Editing a Minibinder Against a Staphylococcal DUF961 Family Protein

The target is a DUF961 family protein from Staphylococcus, or possibly one domain of it, with the sequence: MDLVVDFEKTFGEINFLGKEEKEVTKPTSDGGYTKTGEKFYKYTLASEVTGKDIVVKCDKEHEFKRFEPVKLVNGTVKPYVQNSGNFSMVNFSINAEDITSAGASSVDSVPNSKSQSK

The starting design is a 69-residue minibinder: SLEMEAQRQNKIVLKLFLKAIINPKDKKLVRKLERNIKIFKKLAKKAGHEDIYPMMKESYEMFKAMLGN

The predicted pose of the binder on its target:
């Protein structure tokens, strides 16, 4: 079940920190896991409002500049139960259909006007 | 035992948390969840599992942030 979340109110401005490519896995009959060859990406984003980093899963690959402001397209939050030894807790998986730049310009590569010409 | 008391309280918190997710506008339920997380903190500390509470607290704070509270 996906939670309806106002990401802008909850997290405010979010900024790109990093991307990690992951391989989709599936369980095996012996209790292990095997790789499927399919890919997805985990984006680490800084939330200024919460002061925490959030991780958002997305199937689409993008190249953002570090600290580039970004926006989630159709972001969802899925609760799941995480086990740690004999204890269990609820955790949250954040997914997005897409992640786009929220900046005014697609030319977020190093601007030459800031480079020392002198 | 202290271990079994902590595990019992953990199950209470888990059940309340899942119910609160289904009914996030029920402020009494959310308040009950918070109280039981604090009880768990004490029992987990006594049982030598102080590391579990910070993870549980982080999840609870995320839940609260998503509620706009």

All structures and binding effects described here are computed, and none is measured.

The first mutant carries E3D and F40Y. Compared with the starting design, its predicted binding is about equivalent. Binder Glu3, in helix 1, only grazes target Asn86 and Phe87, and the shorter aspartate loses that touch. In helix 2, Tyr40 rests against target Phe87 as Phe40 does, so the added hydroxyl appears tolerable. The starting sequence remains the working design.

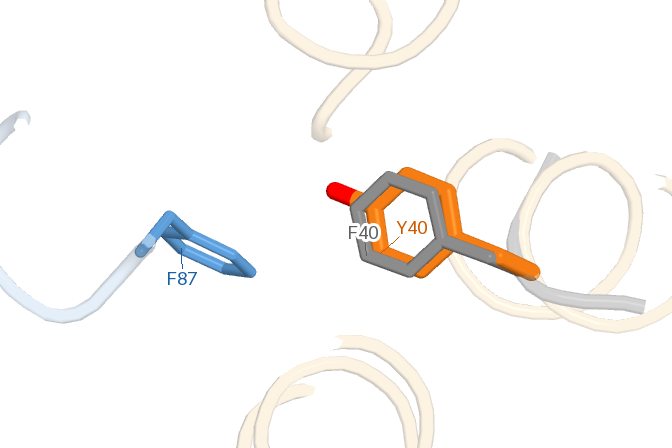
F40Y is shown beside target Phe87, with the old side chain gray, the new one orange and the target residue blue. Throughout, dashed lines are the polar contacts of just the one model drawn; only those that persist from model to model count as bonds in the text.

M66H makes predicted binding weaker. Binder Met66, in helix 3, lies against the hydrophobic side chains of target Val5, Val77 and Phe92. Histidine leaves this cluster and meets target Leu3 instead. A stiff, polar ring is probably a poor substitute for a flexible, nonpolar chain here, and Met66 stays.

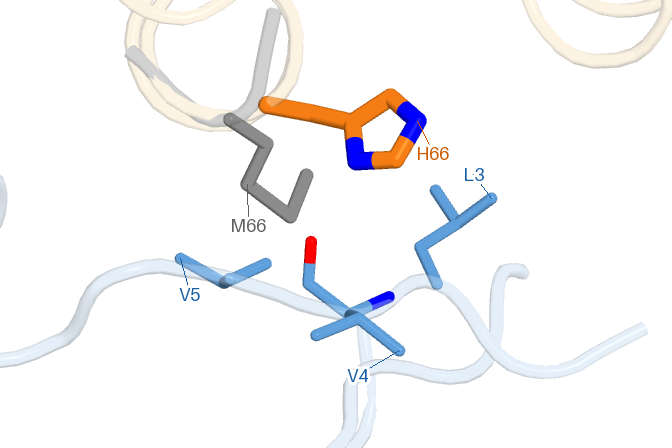
M66H is shown with target Leu3, Val4 and Val5, the old binder overlaid on the new pose.

According to the prediction, M66S makes the binder worse at holding the target. Serine likewise trades target Val5, Val77 and Phe92 for Leu3. Binder Ser59 gains contact with target Phe92, while binder Ile21 loses Leu3. With polar residues of different sizes both faring poorly, the cluster seems to need a nonpolar partner. The edit is dropped.

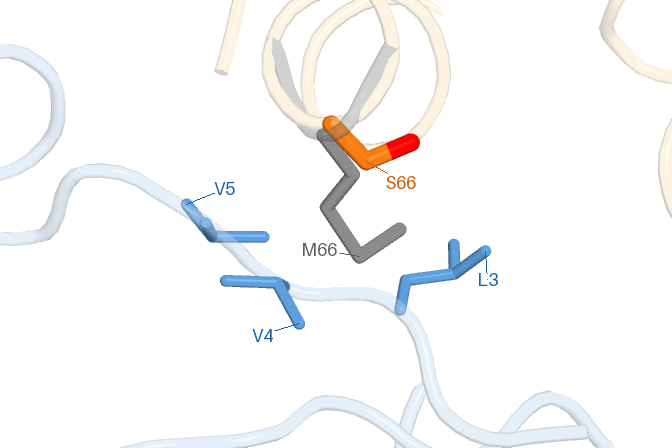
M66S is shown with target Leu3, Val4 and Val5, the old binder overlaid on the new pose.

For F17W with V30I, the expected affinity is an improvement over the working design. Binder Phe17, in helix 1, touches target Val90 and Phe92, whereas the larger tryptophan lies across Met89 and Val90. The surrounding contacts rearrange: binder Ile21 moves from target Phe92 to Val90, binder Met56 reaches target Met89, and binder Glu61 forms a salt bridge with target Lys52. Binder Leu18 and Met62 give up Val90 and Phe92, respectively. Position 30, in helix 2, stays off the target, so tryptophan is the likelier cause, although it is not tested alone. Both edits enter the working design.

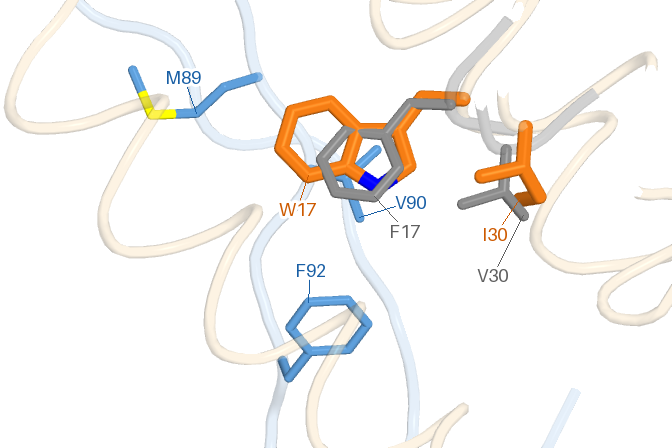
F17W and V30I are shown with target Met89, Val90 and Phe92.

The mutant with L14A and W17H shows poorer predicted binding. Binder Leu14, in helix 1, covers target Val81 and Met89, but alanine merely brushes Val90. His17 keeps target Val90 and loses Met89, as does binder Met56. Both edits take nonpolar bulk away from the same target strand, which plausibly explains the decline without apportioning it. Neither is kept.

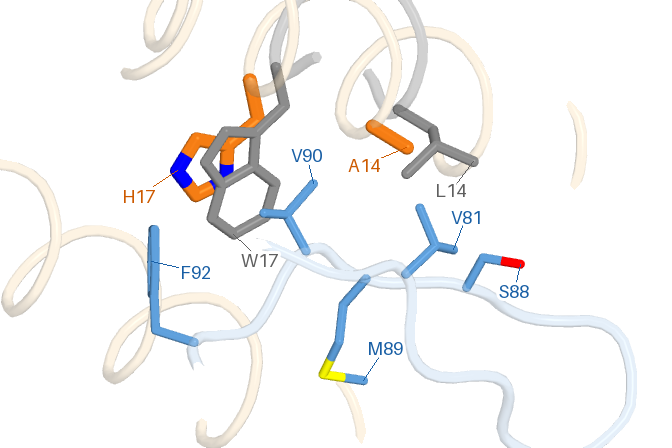
W17H and L14A are shown with target Val81, Ser88, Met89, Val90 and Phe92.

Carrying H49Y, M55L and F63L, the binder is predicted to be greatly impaired in binding. Each new residue retains its target partner: Tyr49, in a loop, meets Phe87, while Leu55 and Leu63, in helix 3, meet Met89 and Phe92. Elsewhere, binder Glu3 gains a hydrogen bond to target Asn86, but binder Leu14 loses target Met89, binder Ile21 loses target Val90, and the Glu61 salt bridge disappears. The binder may be seated less well overall, though no single edit can be blamed. All are discarded.

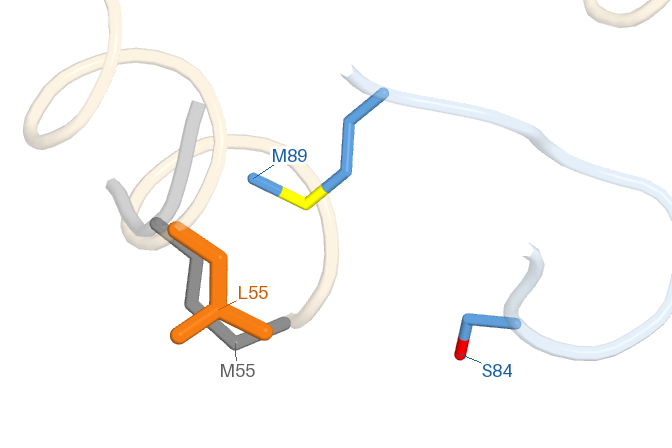
M55L is shown with target Ser84 and Met89.

When the K15S mutant is compared with the working design, its computed binding is about the same. Neither lysine nor serine at this helix 1 position engages the target consistently, so removing the charge has little evident effect on the interface. Lys15 is retained.

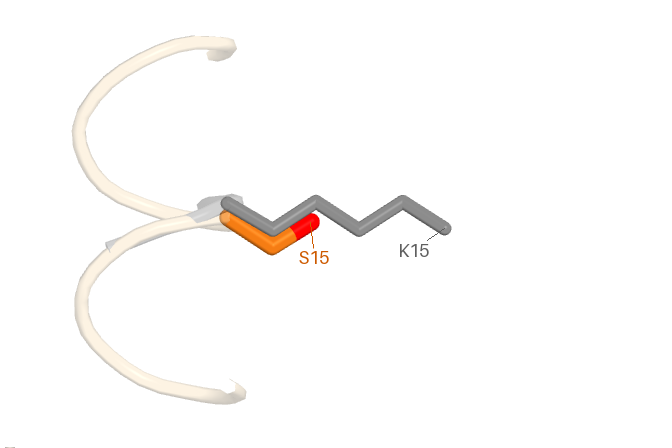
K15S is shown with no target residue near enough to draw.

L14F and I22V together make predicted binding weaker. Binder Phe14 keeps leucine's target partners, Val81 and Met89, and adds Ser88 and Val90, yet binder Trp17 loses Met89. Farther along helix 1, shortening Ile22 to valine loosens its contact with target Met1. The new ring may crowd the tryptophan, or the valine may be responsible. Either way, a wider reach need not mean a better fit, and both edits are set aside.

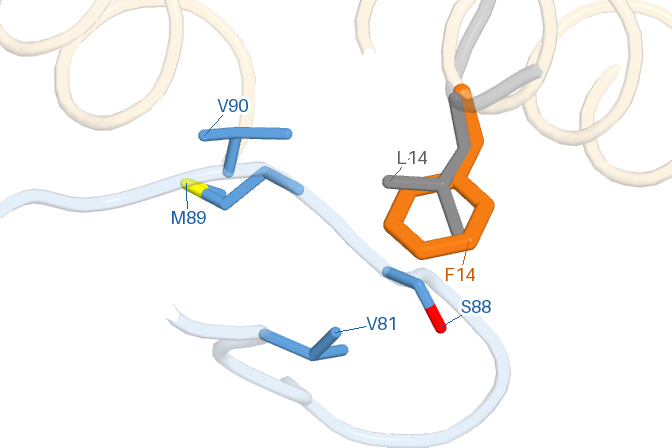
L14F is shown with target Val81, Ser88, Met89 and Val90.

In the prediction, W17F with M66L leaves the binder worse at holding the target. Binder Leu66 preserves contact with target Val5, Val77 and Phe92 and adds Phe11. Phe17 returns from target Met89 to Phe92, and binder Met56 also lets go of Met89. This partial reversal of the earlier rearrangement supports a role for tryptophan, but leaves leucine's own effect unknown. Trp17 and Met66 stay.

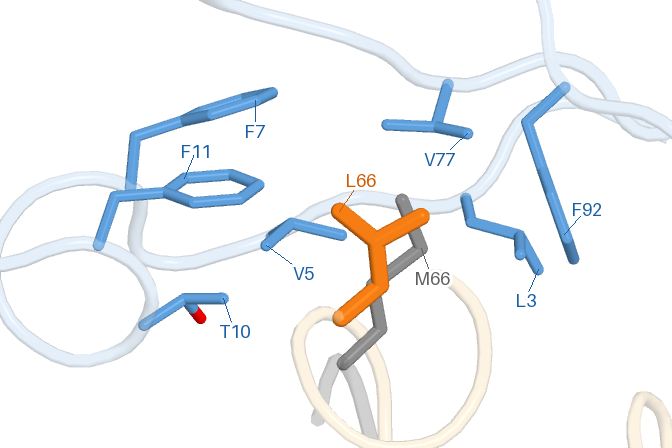
M66L is shown with target Leu3, Val5, Phe7, Thr10, Phe11, Val77 and Phe92.

For Q7E, expected affinity shows no real departure from the working design. Binder Gln7, in helix 1, sits against target Asn86 and Phe87. The similarly shaped glutamate keeps both and adds a hydrogen bond to Asn86. Such a bond may gain little because it replaces bonds to water. The edit is not adopted.

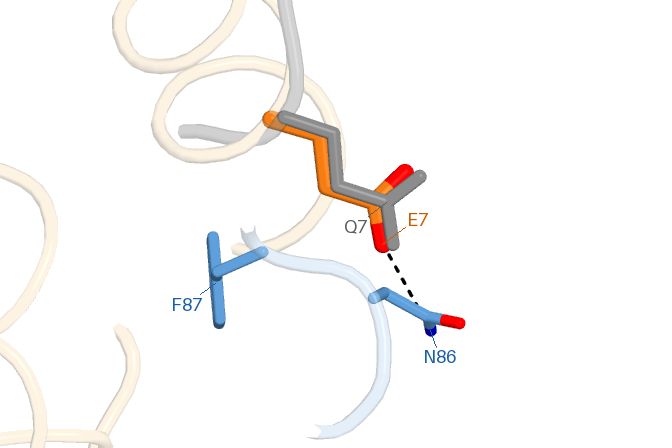
Q7E is shown with target Asn86 and Phe87.

The mutant with L18P and F40Y shows far poorer predicted binding. In the working design, binder Leu18 skims target Val81 and Val90, and binder Phe40 meets target Phe87. The mutant cannot be placed reliably on the target, so its contacts are unknown. Since F40Y was tolerated earlier, suspicion falls on proline, which lacks a backbone amide hydrogen and could disrupt helix 1. Both edits are dropped.

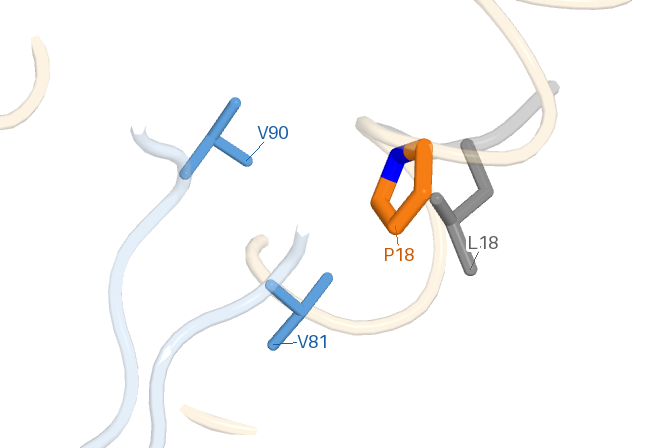
L18P is shown with target Val81 and Val90.

Carrying A65L, the binder is improved in predicted binding. Binder Ala65, in helix 3, hardly reaches target Thr10, whereas leucine extends to target Thr50 and Lys52. Threonine's methyl group and lysine's hydrocarbon stem both offer nonpolar surface, and covering them probably outweighs the contact lost between binder Ile21 and target Met1. This edit, tested alone, joins the working design.

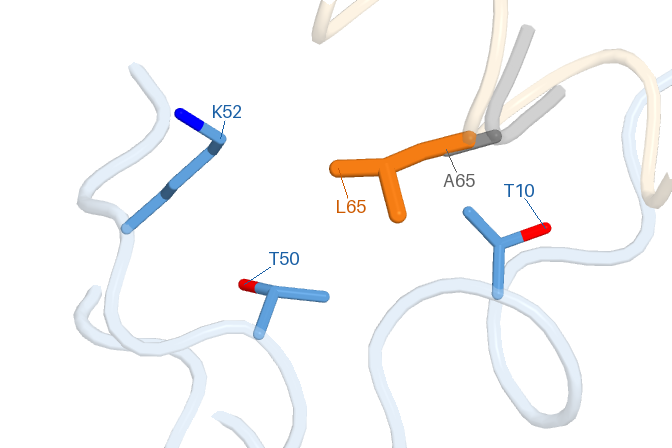
A65L is shown with target Thr10, Thr50 and Lys52.

The next mutant combines F40Y and F63V, and its computed binding is far worse. Binder Tyr40 and Val63 still touch target Phe87 and Phe92, respectively. Binder Ile21, however, shifts from target Val90 to Leu3, binder Met56 loses target Met89, and the salt bridge to target Lys52 breaks. Both mutants that shrink Phe63 suffer large declines, suggesting that its ring helps seat helix 3, though neither isolates the edit. The working design is unchanged.

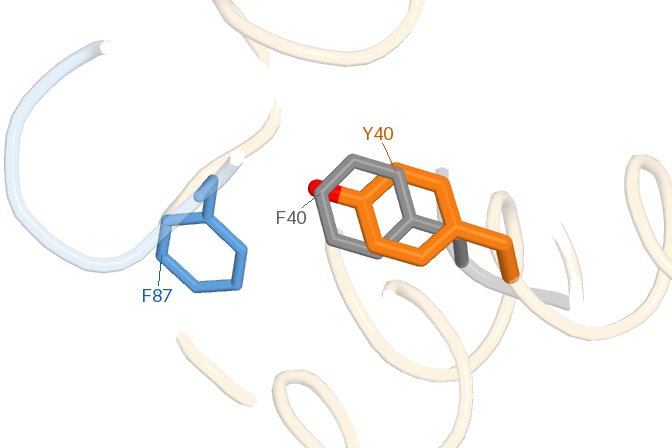
F40Y is shown with target Phe87.

W17H and I22M make predicted binding weaker. Binder Met22 firms up a slight contact with target Met1, and binder Ile21 and Met62 gain target Phe92. As before, though, His17 keeps only target Val90, and binder Met56 loses Met89. The repetition suggests that a smaller, more polar ring cannot replace tryptophan on this strand. Neither edit is carried forward.

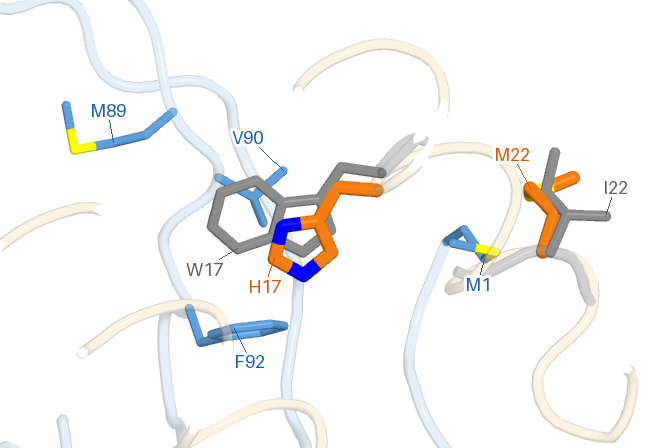
W17H and I22M are shown with target Met1, Met89, Val90 and Phe92.

According to the prediction, A6M with E58P makes the binder worse at holding the target. Binder Ala6, in helix 1, fits against target Phe87, while methionine only skims Asn86. Binder Gln7 loses both of those residues, His49 exchanges Phe87 for a hydrogen bond to Asn86, and Met55 and Met56 take up Phe87. Pro58 loses glutamate's faint contact with target Lys52 and may distort helix 3. Crowding near Phe87, helix strain or both could be responsible, and the edits are discarded.

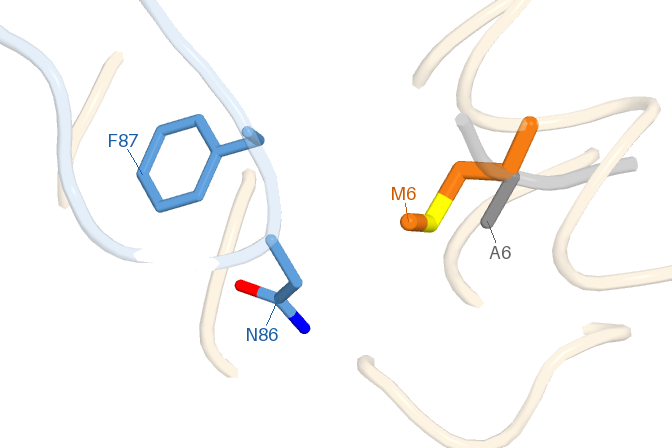
A6M is shown with target Asn86 and Phe87.

For K19E, D51H and L67T together, expected affinity rises above that of the working design. Binder positions 19, in helix 1, and 51, in helix 3, have no lasting target contact before or after. Near the end of helix 3, Thr67 reaches target Leu3, which leucine did not, and neighboring Met66 gains target Phe11. A closer fit at this end may help, although the changes in charge could also contribute. All three edits enter the working design.

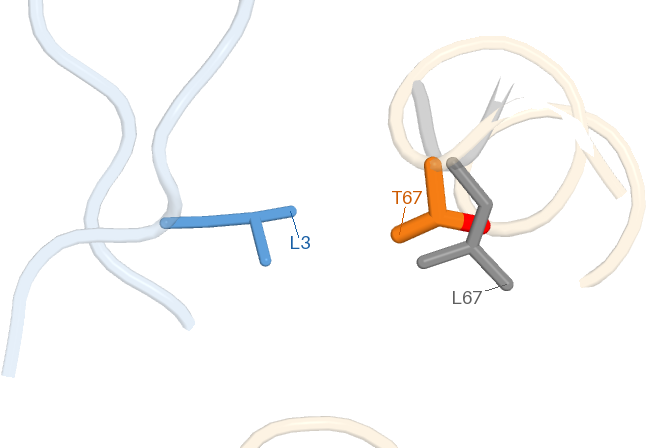
L67T is shown with target Leu3.

The mutant with Q7L, L18I and M55N shows essentially unchanged predicted binding. Binder Leu7 keeps target Asn86 and Phe87, and binder Asn55 keeps target Met89. Binder Ile18 loses leucine's marginal contacts, and Trp17 slips off Met89. The edited positions appear permissive, unless opposing effects cancel. The edits are not kept.

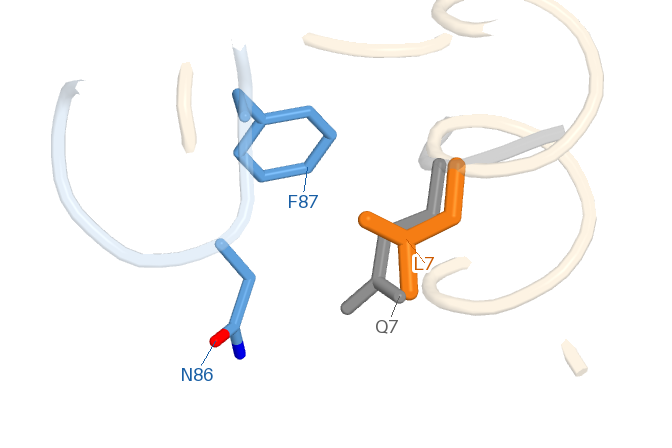
Q7L is shown with target Asn86 and Phe87.

Carrying H49S, the binder is about unchanged in predicted binding. Serine in this loop still touches target Phe87, so a ring seems unnecessary here. Binder Trp17 again loses target Met89 at no clear cost, a sign that this contact alone does not explain tryptophan's apparent value. His49 stays.

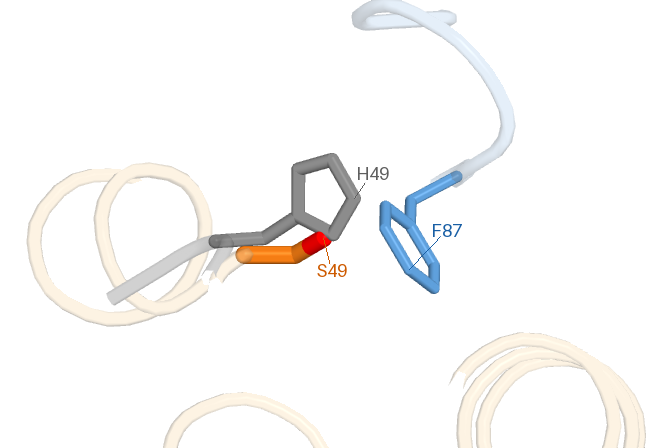
H49S is shown with target Phe87.

The best design overall carries F17W, K19E, V30I, D51H, A65L and L67T. It is predicted to bind far better than the starting design, with a confidently modelled interface, and its sequence is: SLEMEAQRQNKIVLKLWLEAIINPKDKKLIRKLERNIKIFKKLAKKAGHEHIYPMMKESYEMFKLMTGN

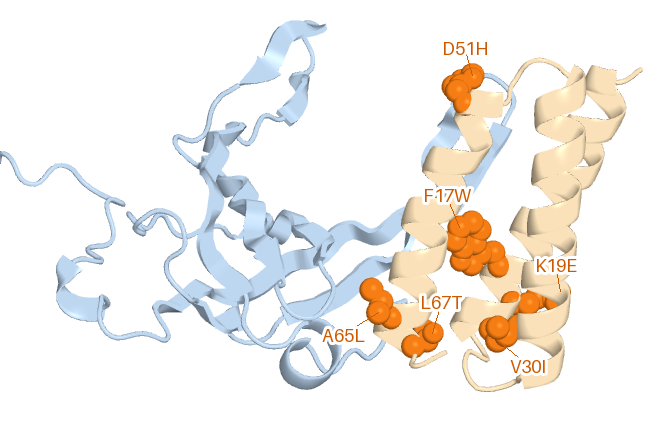
The final complex is shown with the target pale blue, the binder pale orange and the side chains that differ from the start as orange spheres.

The predictions favor a binder that covers the target's strand from Phe87 to Phe92 with well-fitted, mostly nonpolar side chains. Binder Asn10 and Ser59, both left untested, hydrogen-bond to the backbone of target Ser88 and Val90. Around target Phe87, the favored arrangement has a small residue at binder position 6 and an aromatic ring at 40, with latitude at 7 and 49. Over target Val81, Met89 and Val90, it has leucine at 14 and tryptophan at 17, supported by Ile21 and Met56.

On helix 3, the predictions favor phenylalanine at 63 against target Phe92, and methionine at 66 in the cluster of target Val5, Phe11, Val77 and Phe92. Leucine at 65 adds coverage of target Thr50 and Lys52, beside the salt bridge from binder Glu61, and threonine at 67 may help by reaching target Leu3. The clearest thing to avoid is a polar residue at 66. Mutants with several edits also argue, less directly, against smaller residues at 17 or 63, a marked change of size at 6 or 14, and proline within the helices.